Target, a fibronectin type-III domain-containing protein from an Acidobacteriota bacterium: MSRVDQGKSGELLVKVTPVQRARHYEIRYGALGTGGTPATTFGSTAIASAQKAASVDNLTPGTTYTFQVRAYGKLGFTEWSNPVQRMCI

Starting binder, a 117-residue nanobody: QVQLAESGGGLVQPGGSLRLSCSASGGISSFYFVGWYRQAPGKQRELVASIFSVERDDTNYADSVKGRFTISRDNVEKRVYLEMNNLKPEDTAVYYCNAVGDGREYWGQGTQVTVSS

Structure prediction before any mutation:
Amino acid sequence: MSRVDQGKSGELLVKVTPVQRARHYEIRYGALGTGGTPATTFGSTAIASAQKAASVDNLTPGTTYTFQVRAYGKLGFTEWSNPVQRMCI
Amino acid sequence: QVQLAESGGGLVQPGGSLRLSCSASGGISSFYFVGWYRQAPGKQRELVASIFSVERDDTNYADSVKGRFTISRDNVEKRVYLEMNNLKPEDTAVYYCNAVGDGREYWGQGTQVTVSS
Repeated sequence: MSRVDQGKSGELLVKVTPVQRARHYEIRYGALGTGGTPATTFGSTAIASAQKAASVDNLTPGTTYTFQVRAYGKLGFTEWSNPVQRMCI
Repeated sequence: QVQLAESGGGLVQPGGSLRLSCSASGGISSFYFVGWYRQAPGKQRELVASIFSVERDDTNYADSVKGRFTISRDNVEKRVYLEMNNLKPEDTAVYYCNAVGDGREYWGQGTQVTVSS
């Protein structure tokens, strides 16, 4: 995962770094807890291509979200990426 | 918590066929990924077949089962099937359904498939 940008209000745009031979990518995201504590519950979405940024909407403006990506290929899923954080506006 | 239920396993002769079924409490269709894994005694669990449903269904098979196994999703009955044809003794294993979506991942308890003459 290379970055997370602001989209419309309540929407973040996730730009996924392409992985060779990936068939799909899964993005998971969770709201940080009070005081910036790690997220404990996650939503997720999947995309077939890393060519366009993936839209994650219905987020709460003012809330910081953590994002991770994993690729899916012939042998299954990779491990989750290092997290990226972004406050939604 | 969502529970996955596998069915359709059993004992079959070489060359025979079985159809495995996977369902979830609350419906399997809410998951964009459903996969079948298998584990034989003393071996690591391996991906056998999977269906990834984003804009369209994308099926993926292990080389050892291509042409013999077919994964499909039935949105009317809200089930995922693994049709296994021309079964061989090396297909003997516990088969597990795995479903991923909504930030969650679930596994079934497994169903035994035994291929023996």

The site spans the target's strands and adjoining loops. It offers aromatic surface at H24, Y72 and F77, charges at R23, E26, R70 and K74, and hydrogen bonding around S44. Numbering is sequential along each chain, with no antibody scheme.

Structures and outcomes alike are computed rather than measured, and may be mistaken. Each step makes replacements in the template, the best design so far, and is judged against it.

Q: Is S50→G likely to make the binder stickier?

A: Yes, it is predicted to be stickier. This CDR2 serine hydrogen-bonds to target Y72, which glycine only grazes. Binder V100 gains contact with target F77, while V54 and N60 stop packing against target H24 and K74. Removing the side chain may let the surfaces settle together better. G50 joins the template.

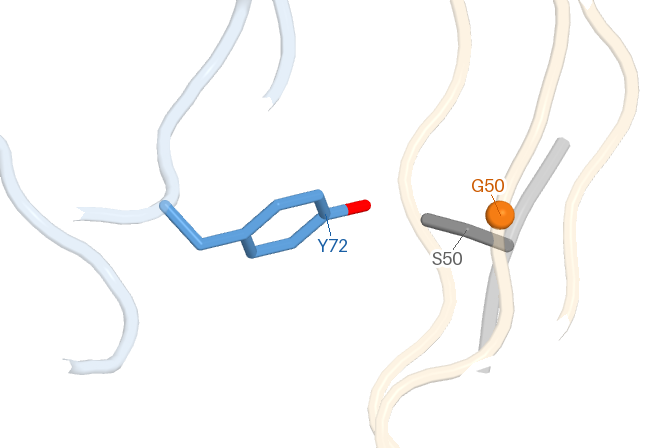
S50→G beside target Y72, with the old side chain gray, the new residue orange and target residues blue. Here and below, any dashes link polar atoms that lie close in one sampled model; the text goes by what most predictions agree on, which may be fewer bonds.

Q: Is the V54→I variant worth pursuing?

A: Not for binding, which is predicted to be about the same. In CDR2, valine rests against target A46, and isoleucine also reaches H24 and I47. The extra contact brings no clear benefit, so V54 stays.

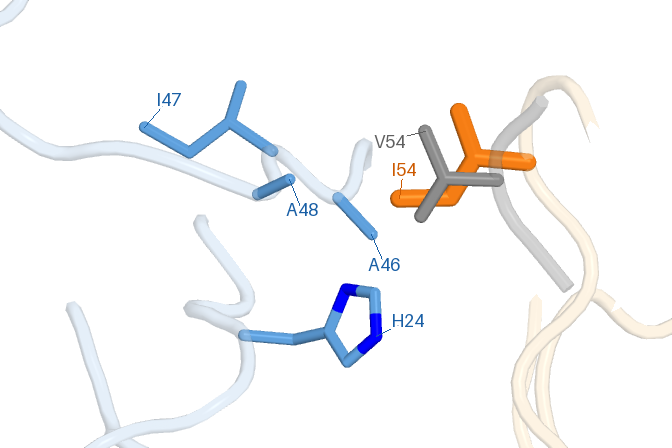
V54→I with target H24, A46, I47 and A48.

Q: Is F33→V/D58→I better, worse or a tie?

A: Far worse, by prediction. F33 in CDR1 lies against target Y72 and F77, while D58 in CDR2 forms a salt bridge with target R23 and a hydrogen bond with H24. Lacking both ring and charge, the variant finds no reliable binding position. Either loss could be responsible, and the template stands.

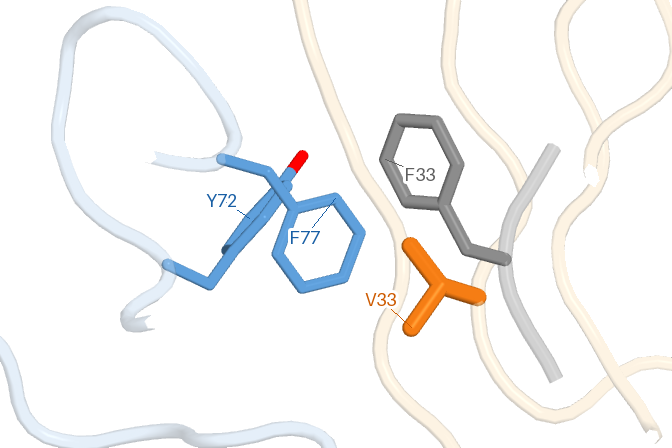
F33→V with target Y72 and F77.

Q: In which direction does D58→Q/V100→M push binding?

A: Sharply downward in the prediction. Glutamine cannot keep the salt bridge to target R23, and methionine lengthens a CDR3 side chain already touching target F77. The variant's placement is uncertain, and this step alone cannot separate the two effects.

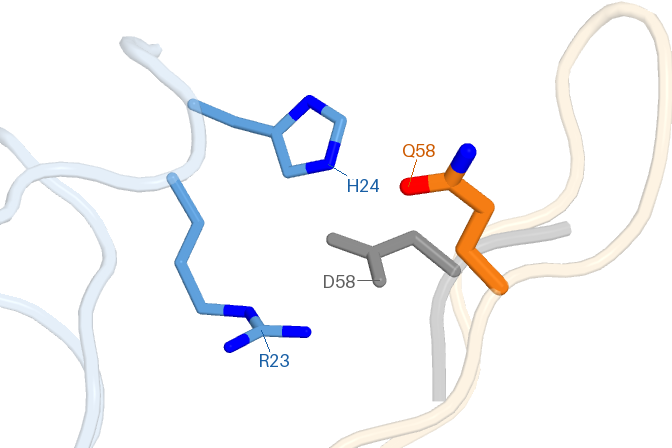
D58→Q laid onto the earlier design's pose, with target R23 and H24.

Q: What happens to binding with Y32→V/D58→Y?

A: It is expected to fall steeply. Y32 in CDR1 hydrogen-bonds to target E26 and S44 and covers T45 and A46. Valine lacks its reach and hydroxyl, while tyrosine at 58 removes the charge facing target R23. No dependable complex emerges to show which matters more.

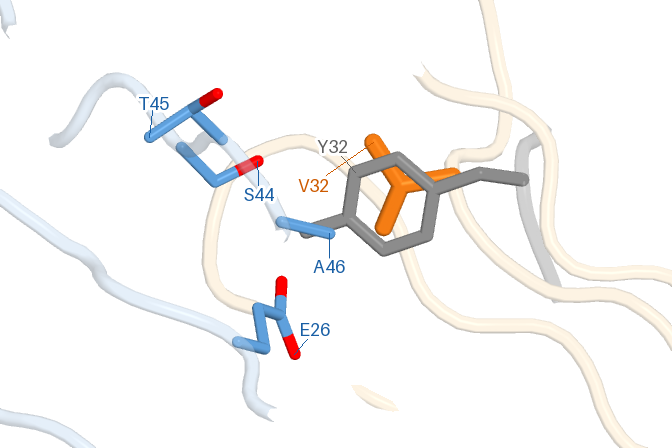
Y32→V with target E26, S44, T45 and A46.

Q: Consider V100→M alone. Does it raise, lower or preserve binding?

A: It greatly lowers predicted binding. Valine sits against target F77, but with methionine the binder cannot be placed convincingly, perhaps because the longer chain has no room. This replacement could by itself explain the result for D58→Q/V100→M.

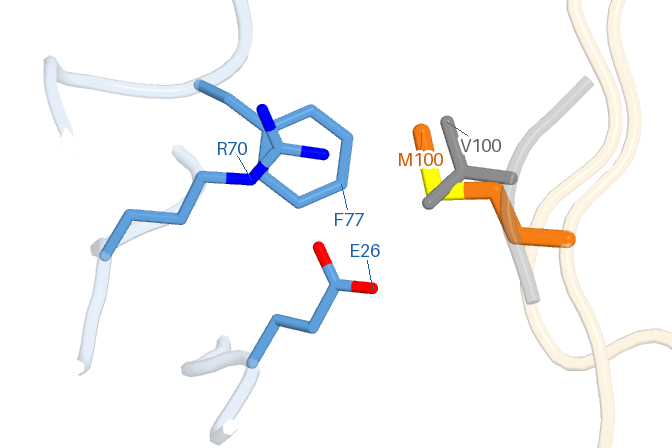
V100→M with target E26, R70 and F77.

Q: Is G103→N likely to make the binder stickier?

A: No, it is predicted to be less sticky. Asparagine keeps this CDR3 position's backbone hydrogen bond to target S44 and adds contact with R28, F42 and G43. However, binder D58 loses its hydrogen bond to target H24, so accommodating a side chain here may disturb the wider fit.

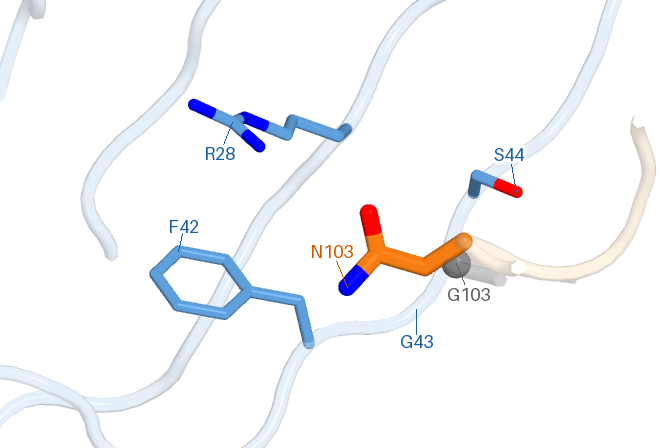
G103→N with target R28, F42, G43 and S44.

Q: Is the G101→Y variant worth pursuing?

A: No, its modelled binding is far worse. This CDR3 glycine only brushes target S44, yet tyrosine leaves the binder without a trustworthy placement. The loop may need glycine's small size or its backbone freedom.

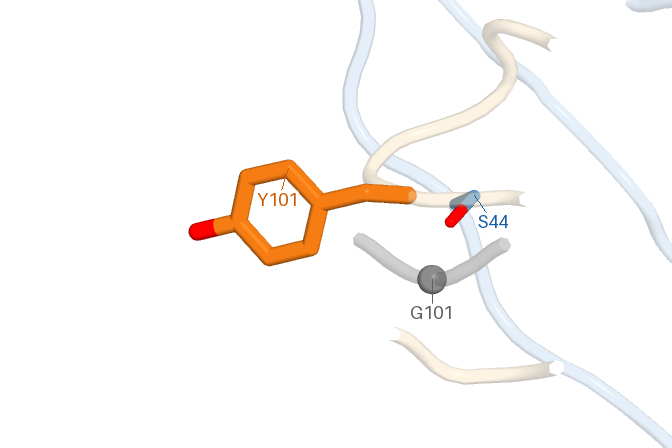
G101→Y with target S44.

Q: How would you tag I28→S: better, worse or tie?

A: Better, as computed. Neither residue at this CDR1 position makes lasting contact with the target, so the contacts do not explain the gain. S28 enters the template.

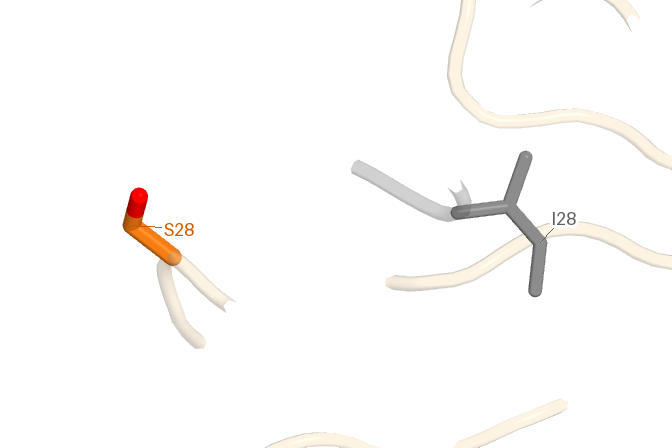
I28→S, with the old binder laid onto the new pose and no target residue close enough to draw.

Q: Which way does F52→Y/G103→Y push binding?

A: Far downward, the prediction says. F52 in CDR2 nestles among target H24, A46, Y72 and F77, and the backbone of G103 bonds to target S44. The added hydroxyl or the new ring could crowd the interface, but with no credible arrangement to inspect, neither can be singled out.

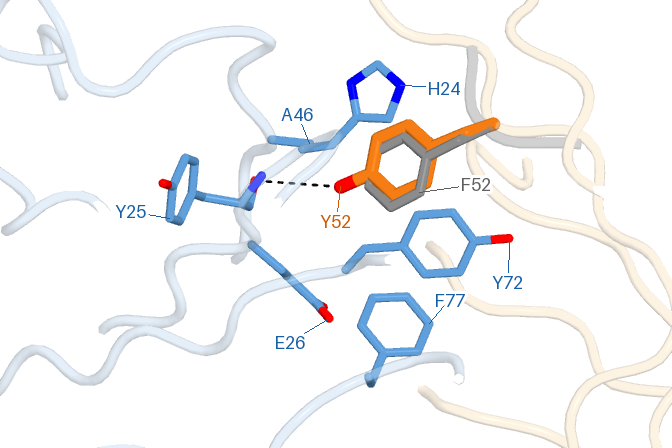
F52→Y with target residues including H24, A46, Y72 and F77.

Q: What happens to binding with F52→M/R104→A?

A: It is predicted to go up. Methionine keeps contact with target H24, Y72 and F77 but releases A46, and binder D58 loses its hydrogen bond to H24. Position 104 in CDR3 has no persistent target contact before or after. A flexible chain may suit the aromatic patch, though either replacement could supply the gain. Both join the template.

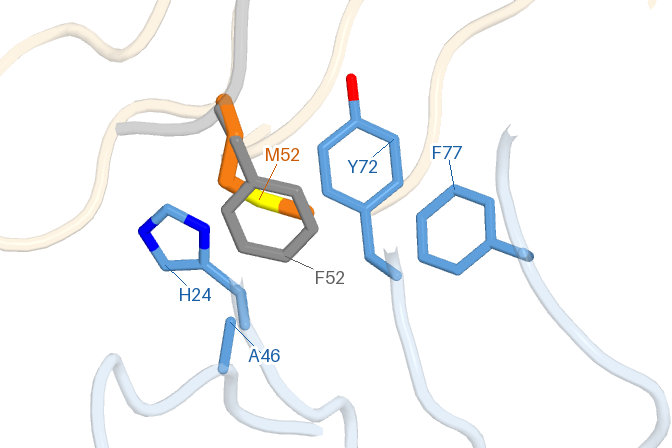
F52→M with target H24, A46, Y72 and F77.

Q: Consider D58→H. Does it raise, lower or preserve binding?

A: It lowers computed binding. Histidine touches target R23 and H24, but trades the salt bridge with R23 for a hydrogen bond. Binder N60 also loses contact with R23, and Y61 its backbone bond to target K74. The arginine seems to prefer a negatively charged partner.

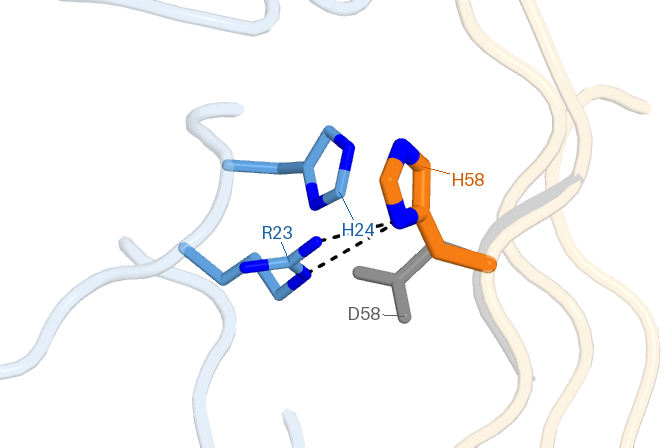
D58→H with target R23 and H24.

Q: Is G103→S likely to make the binder stickier?

A: No, less sticky is the prediction. Serine only skims target F42 and S44. The backbone bond to S44 passes from binder position 103 to G101, and Y32 stops packing against S44. As with asparagine, the result suggests that this loop fits best with glycine.

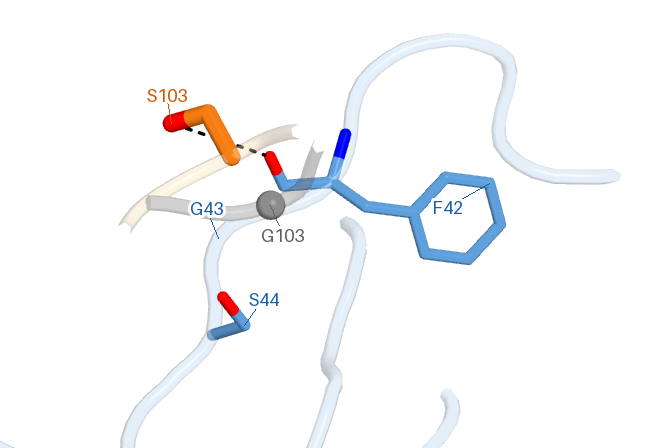
G103→S with target F42, G43 and S44.

Q: Is the D58→S variant worth pursuing?

A: No, it is expected to bind worse. Serine gives up the salt bridge to target R23 and scarcely reaches H24. Binder N60 gains a hydrogen bond to R23, but a neutral partner again appears to be an incomplete substitute.

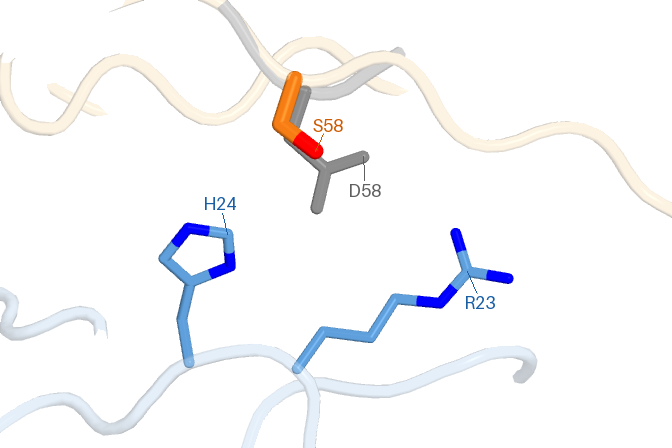
D58→S with target R23 and H24.

Q: Is G50→S better, worse or a tie?

A: Worse, by prediction. Restoring serine restores its hydrogen bond to target Y72, while binder N60 loses its own bond to that residue. The starting design had both bonds, so simple competition is not a full explanation. Still, glycine is favored in both backgrounds and stays.

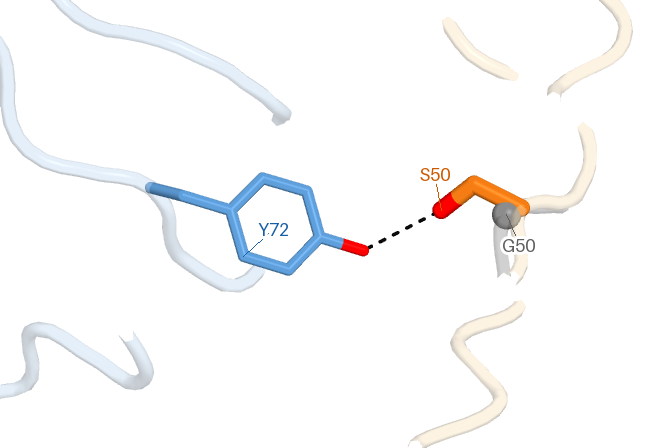
G50→S with target Y72.

Q: In which direction does Y32→F/M52→E push binding?

A: Steeply downward, as modelled. Phenylalanine loses the hydrogen bonds to target E26 and S44 and the packing against S44 and T45. Glutamate gains a salt bridge to target R23 but leaves F77. Added contacts from binder L47, V54 and T59 do not compensate. The missing hydroxyl, a charge beside the aromatic patch, or both may be responsible, and neither replacement is kept.

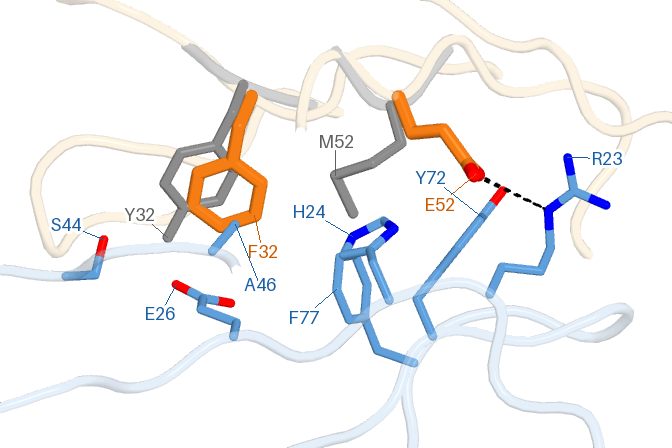
Y32→F/M52→E with target R23, H24, E26, S44, A46, Y72 and F77.

The best design carries I28→S/S50→G/F52→M/R104→A and is predicted to bind far better than the start, with a confidently modelled interface: QVQLAESGGGLVQPGGSLRLSCSASGGSSSFYFVGWYRQAPGKQRELVAGIMSVERDDTNYADSVKGRFTISRDNVEKRVYLEMNNLKPEDTAVYYCNAVGDGAEYWGQGTQVTVSS

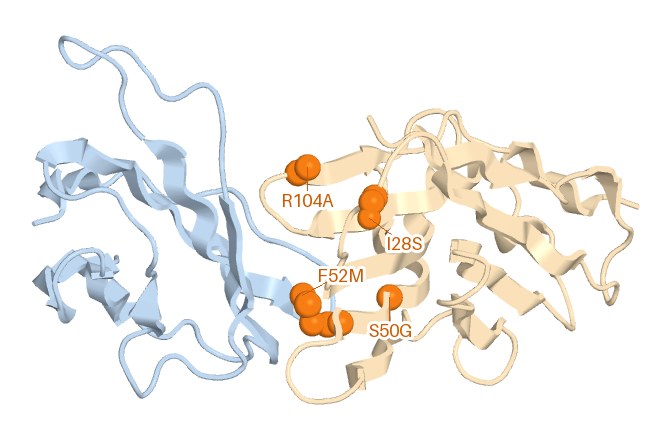
The final complex, with the target pale blue, the binder pale orange and the side chains that differ from the start as orange spheres.

For this target, the predictions favor a binder that covers the Y72 and F77 patch with well-fitted hydrophobic side chains, here F33, M52 and a compact V100, with glycine at 50. Around that core, they favor a negative charge at binder position 58 facing target R23. Y32 supplies hydrogen bonds to target E26 and S44, although it, F33 and position 52 are tested only in paired replacements.

The favored design also bonds to target S44 through the CDR3 backbone at 102 and 103. Framework residues N60, Y61 and D63 hold target K74, and binder E105 pairs with target R70, though no step tests those four positions. S28 and A104 accompany gains without steadily touching the target.

The predictions argue against neutralizing D58, lengthening V100 to methionine, putting bulk at G101, or adding a side chain at G50 or G103. Extra contacts alone do not ensure better predicted binding, and at several positions this site appears to prefer the smallest residue available.